# Reshaping a nanobody interface on protocadherin alpha-7

The surface covered by this nanobody lay on a cadherin domain of human protocadherin alpha-7. It consisted mainly of beta strands and the loops around them, with a helical stretch contributing a lysine, and it mixed hydrophobic side chains with serines and scattered charges.

Target sequence: DRTLYTVKLPENVSIGTLVIHPNASDLDEGLNGDIIYSFSSDVSPDIKSKFHMDPLSGAITVIGHMDFEESRAHKIPVEAVDKGFPPLAGHCTVLVEVVDVNDNAPQL

Starting nanobody sequence: QVQLVESGGGLVQAGGTLKLSCAASGSISRILLMAWYRQAPGKQRELVASIFIDGYTNYADSVKGRFTISKDNAENTLYLRMNSLKPEDTAVYYCKAYEIEDGSLERYWGQGTQVTVSS

Residues are numbered sequentially along each chain, not by an antibody scheme. All structures were computed, and every outcome came from comparing predicted interfaces, not from measurement.

In the starting model, binder L32 in CDR1 rested on target I36. The binder's CDR2 gathered around target K83, while framework residues L47 and A60 lay against target F85. CDR3 reached target S38, F39, K48, E79 and V81. Each trial was made on the baseline, meaning the best design up to that point, and was compared with it.

## CDR2 and target K83

Trial 1 introduced D54E+N58D, and the pair was predicted to be very harmful. Binder D54 had formed a salt bridge with target K83, while binder N58 had hydrogen-bonded to that lysine's backbone and leaned on target F85. The variant could not be placed reliably on the target.

An aspartate side chain normally cannot donate a hydrogen bond as asparagine does, and glutamate carries its charge farther out than aspartate. Either change may have spoiled the fit, but the trial did not separate them.

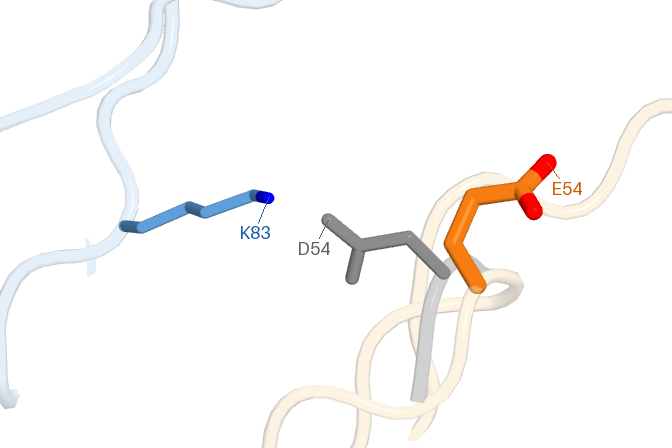
D54E beside target K83, with the variant laid onto the earlier pose, the old side chain in gray, the new one in orange and the target residue in blue. These views use one predicted model apiece and draw its polar contacts as dashes; the description keeps to bonds found in a majority of the models.

Trial 2 tested F52R, which was also predicted to be strongly harmful. The ring of binder F52 had packed against target I36 and K83, and with arginine there was no dependable pose. A likely reason was that a nonpolar surface had given way to a positive charge right beside a target lysine.

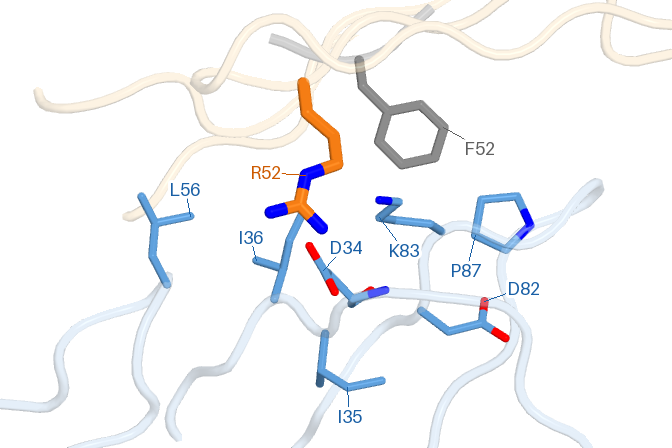
F52R among target residues including D34, I36, D82 and K83.

## The CDR loops across the target strands

In trial 3, S104E was predicted to be harmful. Binder S104 in CDR3 had only grazed target S38, F39, S40, V43 and K48. Although the lysine might seem a natural partner for glutamate, no convincing complex emerged. The site may have been unable to accommodate a longer, charged side chain.

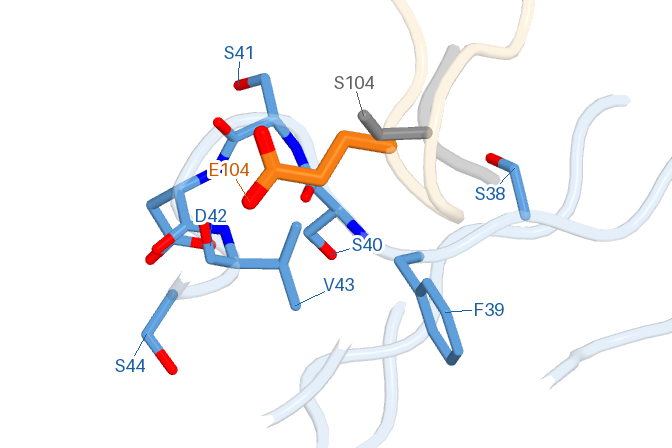
S104E near the target stretch from S38 to S44, with the variant laid onto the earlier pose.

Trial 4 combined F52A+Y98F, with a very harmful predicted effect. Alanine removed the binder ring that had covered target I36 and K83, and phenylalanine removed the hydroxyl of binder Y98, a CDR3 residue that had brushed target P87. The variant's placement was uncertain. Lost packing at position 52 would fit trial 2, though this pair alone could not assign the blame.

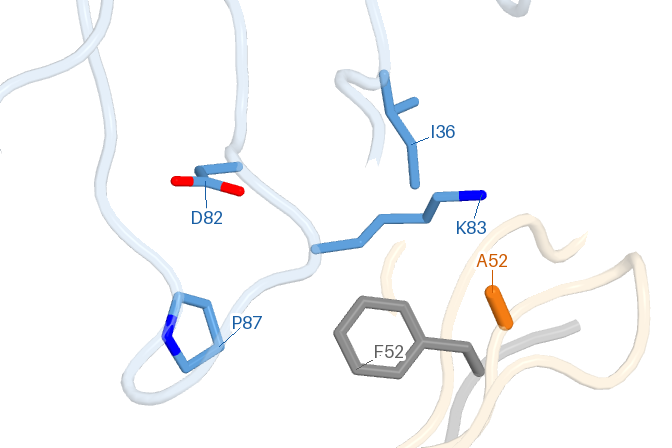
F52A with target I36, D82, K83 and P87.

Trial 5 took Y98F alone. It was predicted to be harmful, though less so than the pair, suggesting that F52A had added damage of its own. Again no trustworthy pose was found. The faint contact of binder Y98 with target P87 did not explain why its hydroxyl mattered.

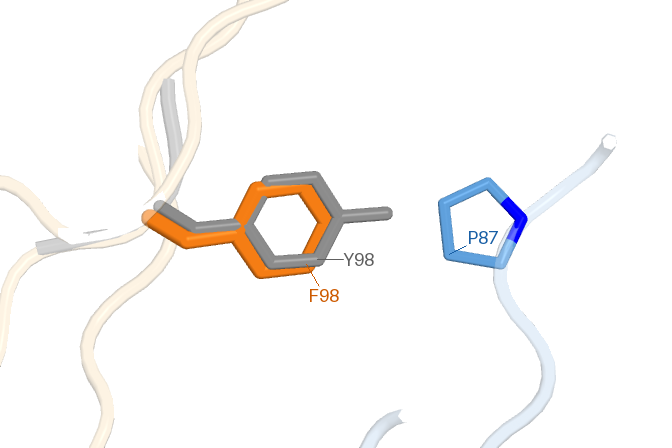
Y98F beside target P87.

For L32K in trial 6, the prediction was strongly harmful. Binder L32 had packed against target I36, and the lysine variant had no well-defined position on the target. Burying a charge against a hydrophobic side chain is costly, which probably accounted for the result. The starting nanobody remained the baseline.

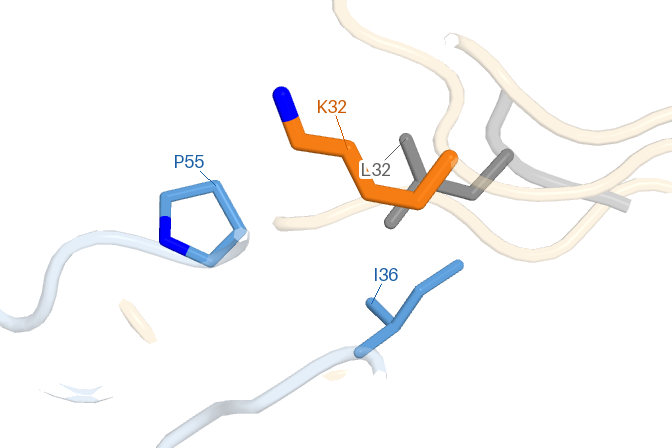
L32K with target I36 and P55.

Trial 7 paired R30M+S104G and was predicted to be harmless, but brought no gain. In CDR1, binder M30 settled against target P55, which arginine had only skimmed. Binder G104, like the serine before it, stayed in faint contact with target F39, S40, V43 and K48.

Next door, binder L105 gained a backbone hydrogen bond with target F39 and exchanged its packing on target V81 for packing on E79. These gains and losses may have cancelled, and neither mutation was kept.

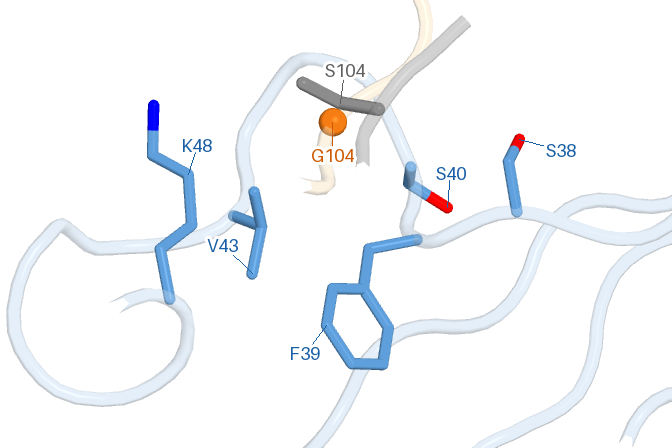
S104G with target S38, F39, S40, V43 and K48.

## CDR3 and target charges K48 and E79

Trial 8 introduced E106Y, which was predicted to be helpful. Binder E106 had made no lasting contact with the target, whereas tyrosine formed a hydrogen bond to target K48. Its long, rigid side chain may have put a polar group where the lysine could use it, something glutamate had not achieved despite its complementary charge. E106Y joined the baseline.

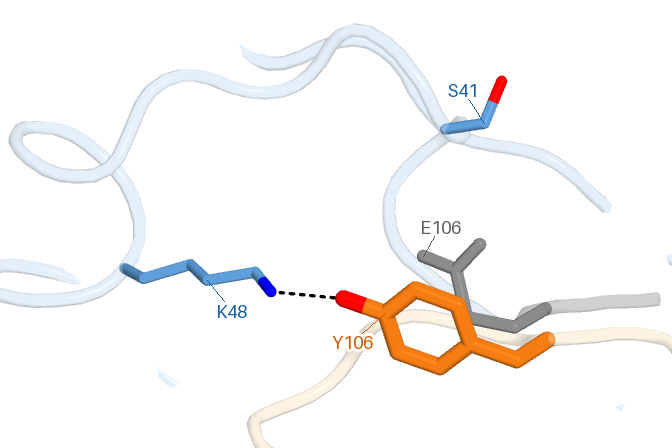
E106Y with target S41 and K48.

R107K, in trial 9, was predicted to be very harmful. Binder R107 had formed a salt bridge with target E79, and the lysine variant could not be positioned with confidence. Since the charge was unchanged, the site seemed to depend on arginine's reach or on its flat guanidinium group, which can engage both oxygens of a carboxylate.

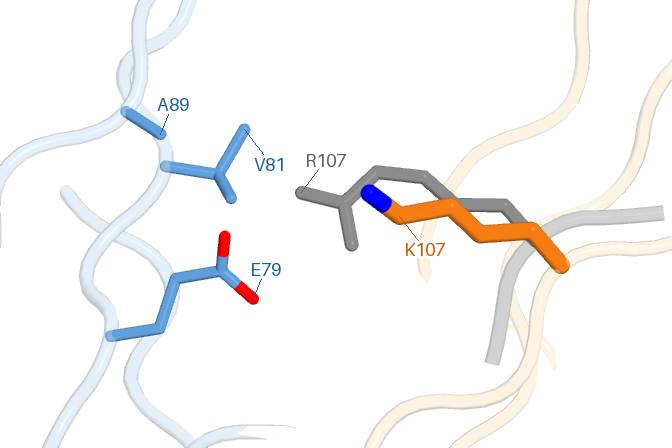
R107K with target E79, V81 and A89.

Trial 10 tested D102S, and the predicted effect was neutral. In this baseline, binder D102 only brushed target F39 and K48, and serine did the same. The acidic group apparently contributed little, and the baseline stayed as it was.

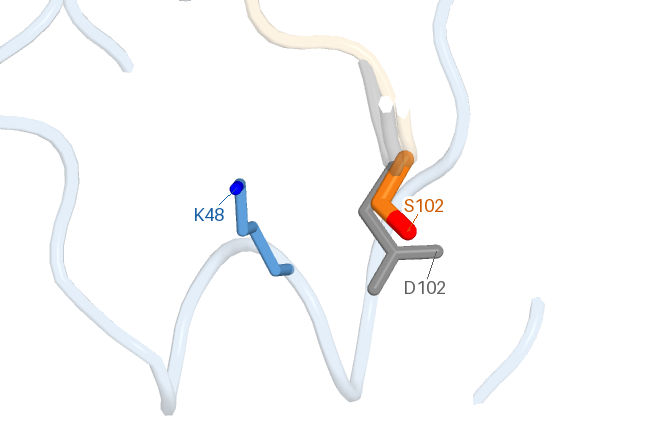
D102S beside target K48.

## CDR3 and CDR1 around target F39 and P55

In trial 11, G103I was predicted to be harmful. Binder G103 had made a backbone-to-backbone hydrogen bond with target F39. With isoleucine the nanobody shifted, and the new side chain lay against target V81 instead. Binder L32 lost its packing on target P55, binder L105 left target V81, and binder S104 lost the hydrogen bond to target K48 that it made in this baseline.

Isoleucine branches close to the backbone, and that shape may have been hard to fit where the two main chains met.

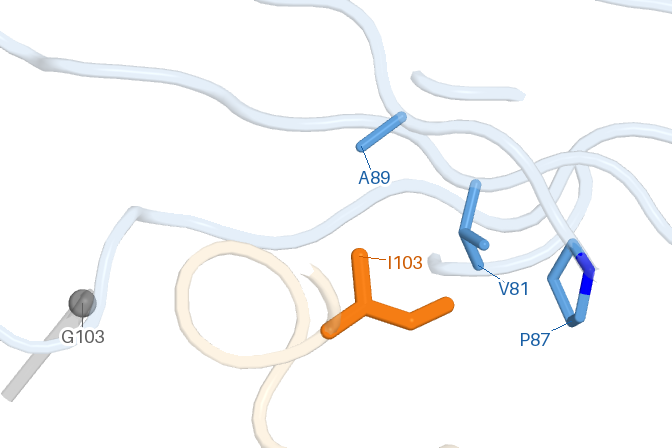
G103I with target V81, P87 and A89, with the old binder laid onto the new pose.

Trial 12 tried G103F at the same position and was predicted to be strongly harmful. No reliable pose remained to show the backbone bond with target F39. A broad, rigid ring may have been another unsuitable shape for this close approach.

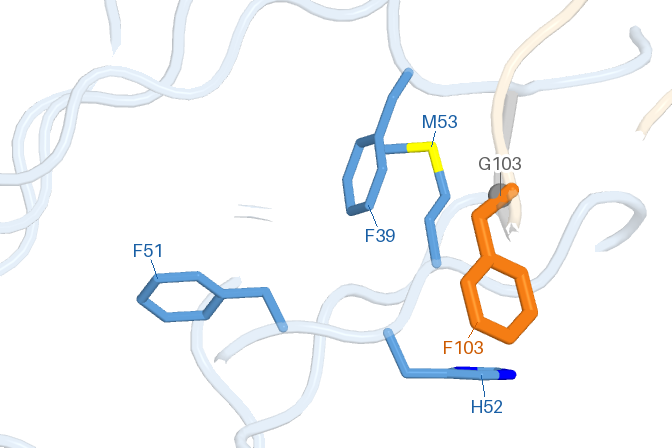
G103F with target F39, F51, H52 and M53.

R30S followed in trial 13, with a harmful predicted effect. Binder R30 had lightly touched target P55 and L56, while serine made no persistent contact. A close approach between the negative charges of binder D54 and target D34 also disappeared, which should have helped if anything.

The contacts therefore explained the result poorly. Since methionine had been tolerated within the pair in trial 7, side-chain length may have mattered more than charge at position 30. Arginine stayed.

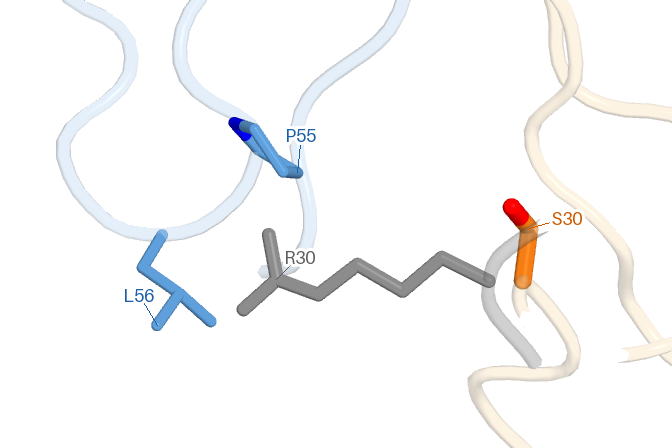
R30S with target P55 and L56.

Trial 14 introduced S104V and was predicted to be very helpful. Binder position 104 gave up its hydrogen bond to target K48 and packed against target S41. Elsewhere in the loop, binder I100 gained packing on target S38, and binder D102 formed a salt bridge with target K48.

Valine is compact and favors an extended backbone, so it may have both filled a small space and steadied CDR3. That reading fitted the earlier variants, since glutamate is long and charged and glycine offers no side chain to pack. S104V was carried forward alongside E106Y.

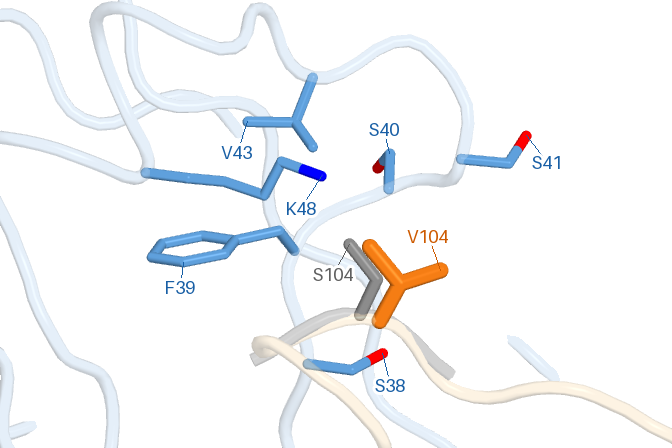
S104V with target S38, F39, S40, S41, V43 and K48.

Trial 15 combined L32M+G103M, a pair predicted to be helpful. Binder M32 kept leucine's contacts with target I36 and P55 and also reached L56. Binder M103 preserved the backbone hydrogen bond with target F39 while laying its side chain against target F39, K48 and H52. Binder I100 lost its packing on target S38.

Methionine is unbranched and flexible, which may have let it fit at position 103 where isoleucine and phenylalanine had not. At position 32 it stayed nonpolar, unlike lysine. Neither mutation was tested alone, so the gain belonged to the pair, and both entered the baseline.

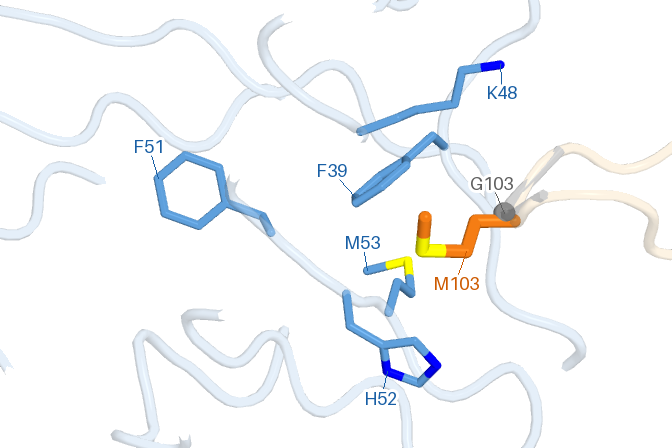
G103M with target F39, K48, F51, H52 and M53.

## Positions facing target K48, F85 and P87

Trial 16 repeated D102S on the new baseline, where it was again predicted to be harmless. This time binder D102 had both packed against target K48 and formed a salt bridge with it, and serine left only a glancing contact. A salt bridge can add little when its partners are nearly as well served by water, which may have been the case here. With no gain, the mutation was set aside.

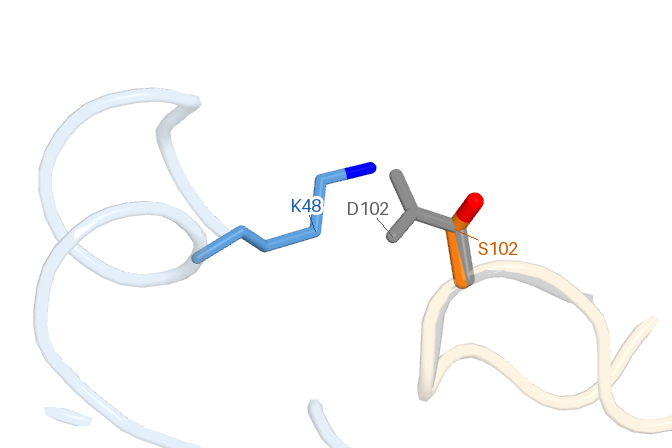
D102S next to target K48.

For Y59H in trial 17, no appreciable change was predicted. Binder Y59 in CDR2 had only skimmed target F85, and histidine did likewise. Such a marginal contact seemed to accept either ring, and tyrosine was retained.

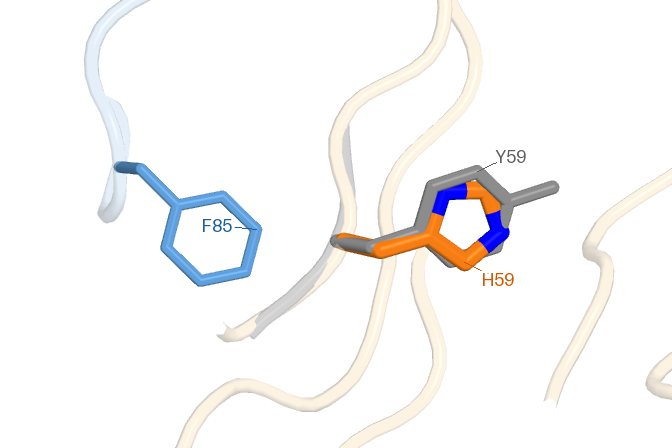
Y59H beside target F85.

Trial 18 tested Y98R, which was predicted to be very harmful. Binder Y98 had lightly touched target V81 and P87, whereas arginine formed a salt bridge with target E79. Binder F52 also gained packing on target D82. However, binder M32 lost its contact with target L56, and binder L33 and L105 no longer packed against target I36.

The new charge pair apparently could not repay the lost hydrophobic packing, perhaps because target E79 already had a partner in binder R107. Together with Y98F, this suggested that the whole tyrosine helped to organize the interface despite touching little of the target.

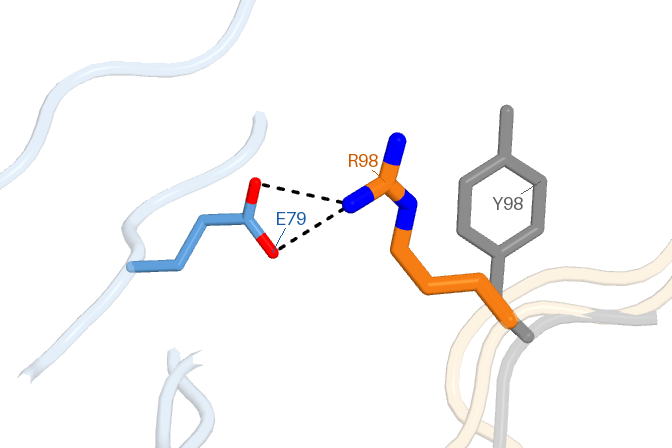
Y98R beside target E79, with the old binder laid onto the new pose.

In trial 19, D102N was predicted to be neutral. Asparagine kept roughly the shape of binder D102 without its charge, and the packing and salt bridge with target K48 faded to a light touch. This agreed with both serine trials, and the baseline was unchanged.

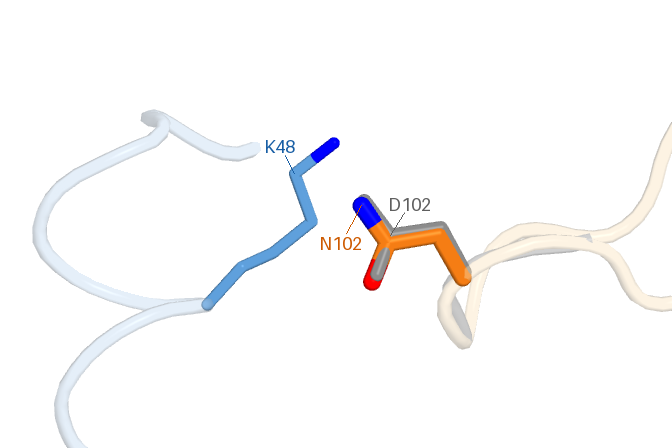
D102N beside target K48.

## The whole interface

The best design was the one from trial 15, carrying L32M+G103M+S104V+E106Y. It was predicted to be far better than the starting nanobody, and its interface was modelled with confidence.

Final nanobody sequence: QVQLVESGGGLVQAGGTLKLSCAASGSISRIMLMAWYRQAPGKQRELVASIFIDGYTNYADSVKGRFTISKDNAENTLYLRMNSLKPEDTAVYYCKAYEIEDMVLYRYWGQGTQVTVSS

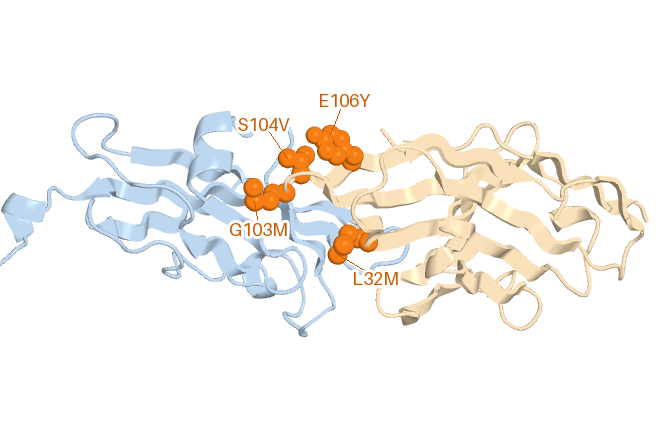
The final complex, with the target in pale blue, the binder in pale orange and the side chains that differ from the start as orange spheres.

The predictions favored a binder that covered target I36 with nonpolar side chains, supplied in the final design by M32, L33, F52, I100 and L105. They also favored keeping the original contacts around target K83 and F85, including the ring at binder position 52 and the D54 and N58 pair, and keeping arginine at binder position 107 opposite target E79.

In CDR3, the preferred arrangement preserved the backbone hydrogen bond from binder position 103 to target F39. It had flexible methionine there, favored jointly with methionine at 32, along with compact valine at 104 and tyrosines at 98 and 106. Binder positions 59 and 102 tolerated the substitutions tried, even when a salt bridge was lost at 102.

The changes to avoid on the binder were positive charges at 32, 52 or 98, glutamate at 104, beta-branched or aromatic bulk at 103, and shortening R30 to serine. Even the conservative changes R107K, Y98F and D54E+N58D were disfavored. Overall, the predictions favored adding well-fitted, uncharged side chains while preserving the packing on target I36 and the polar contacts with target F39, E79 and K83.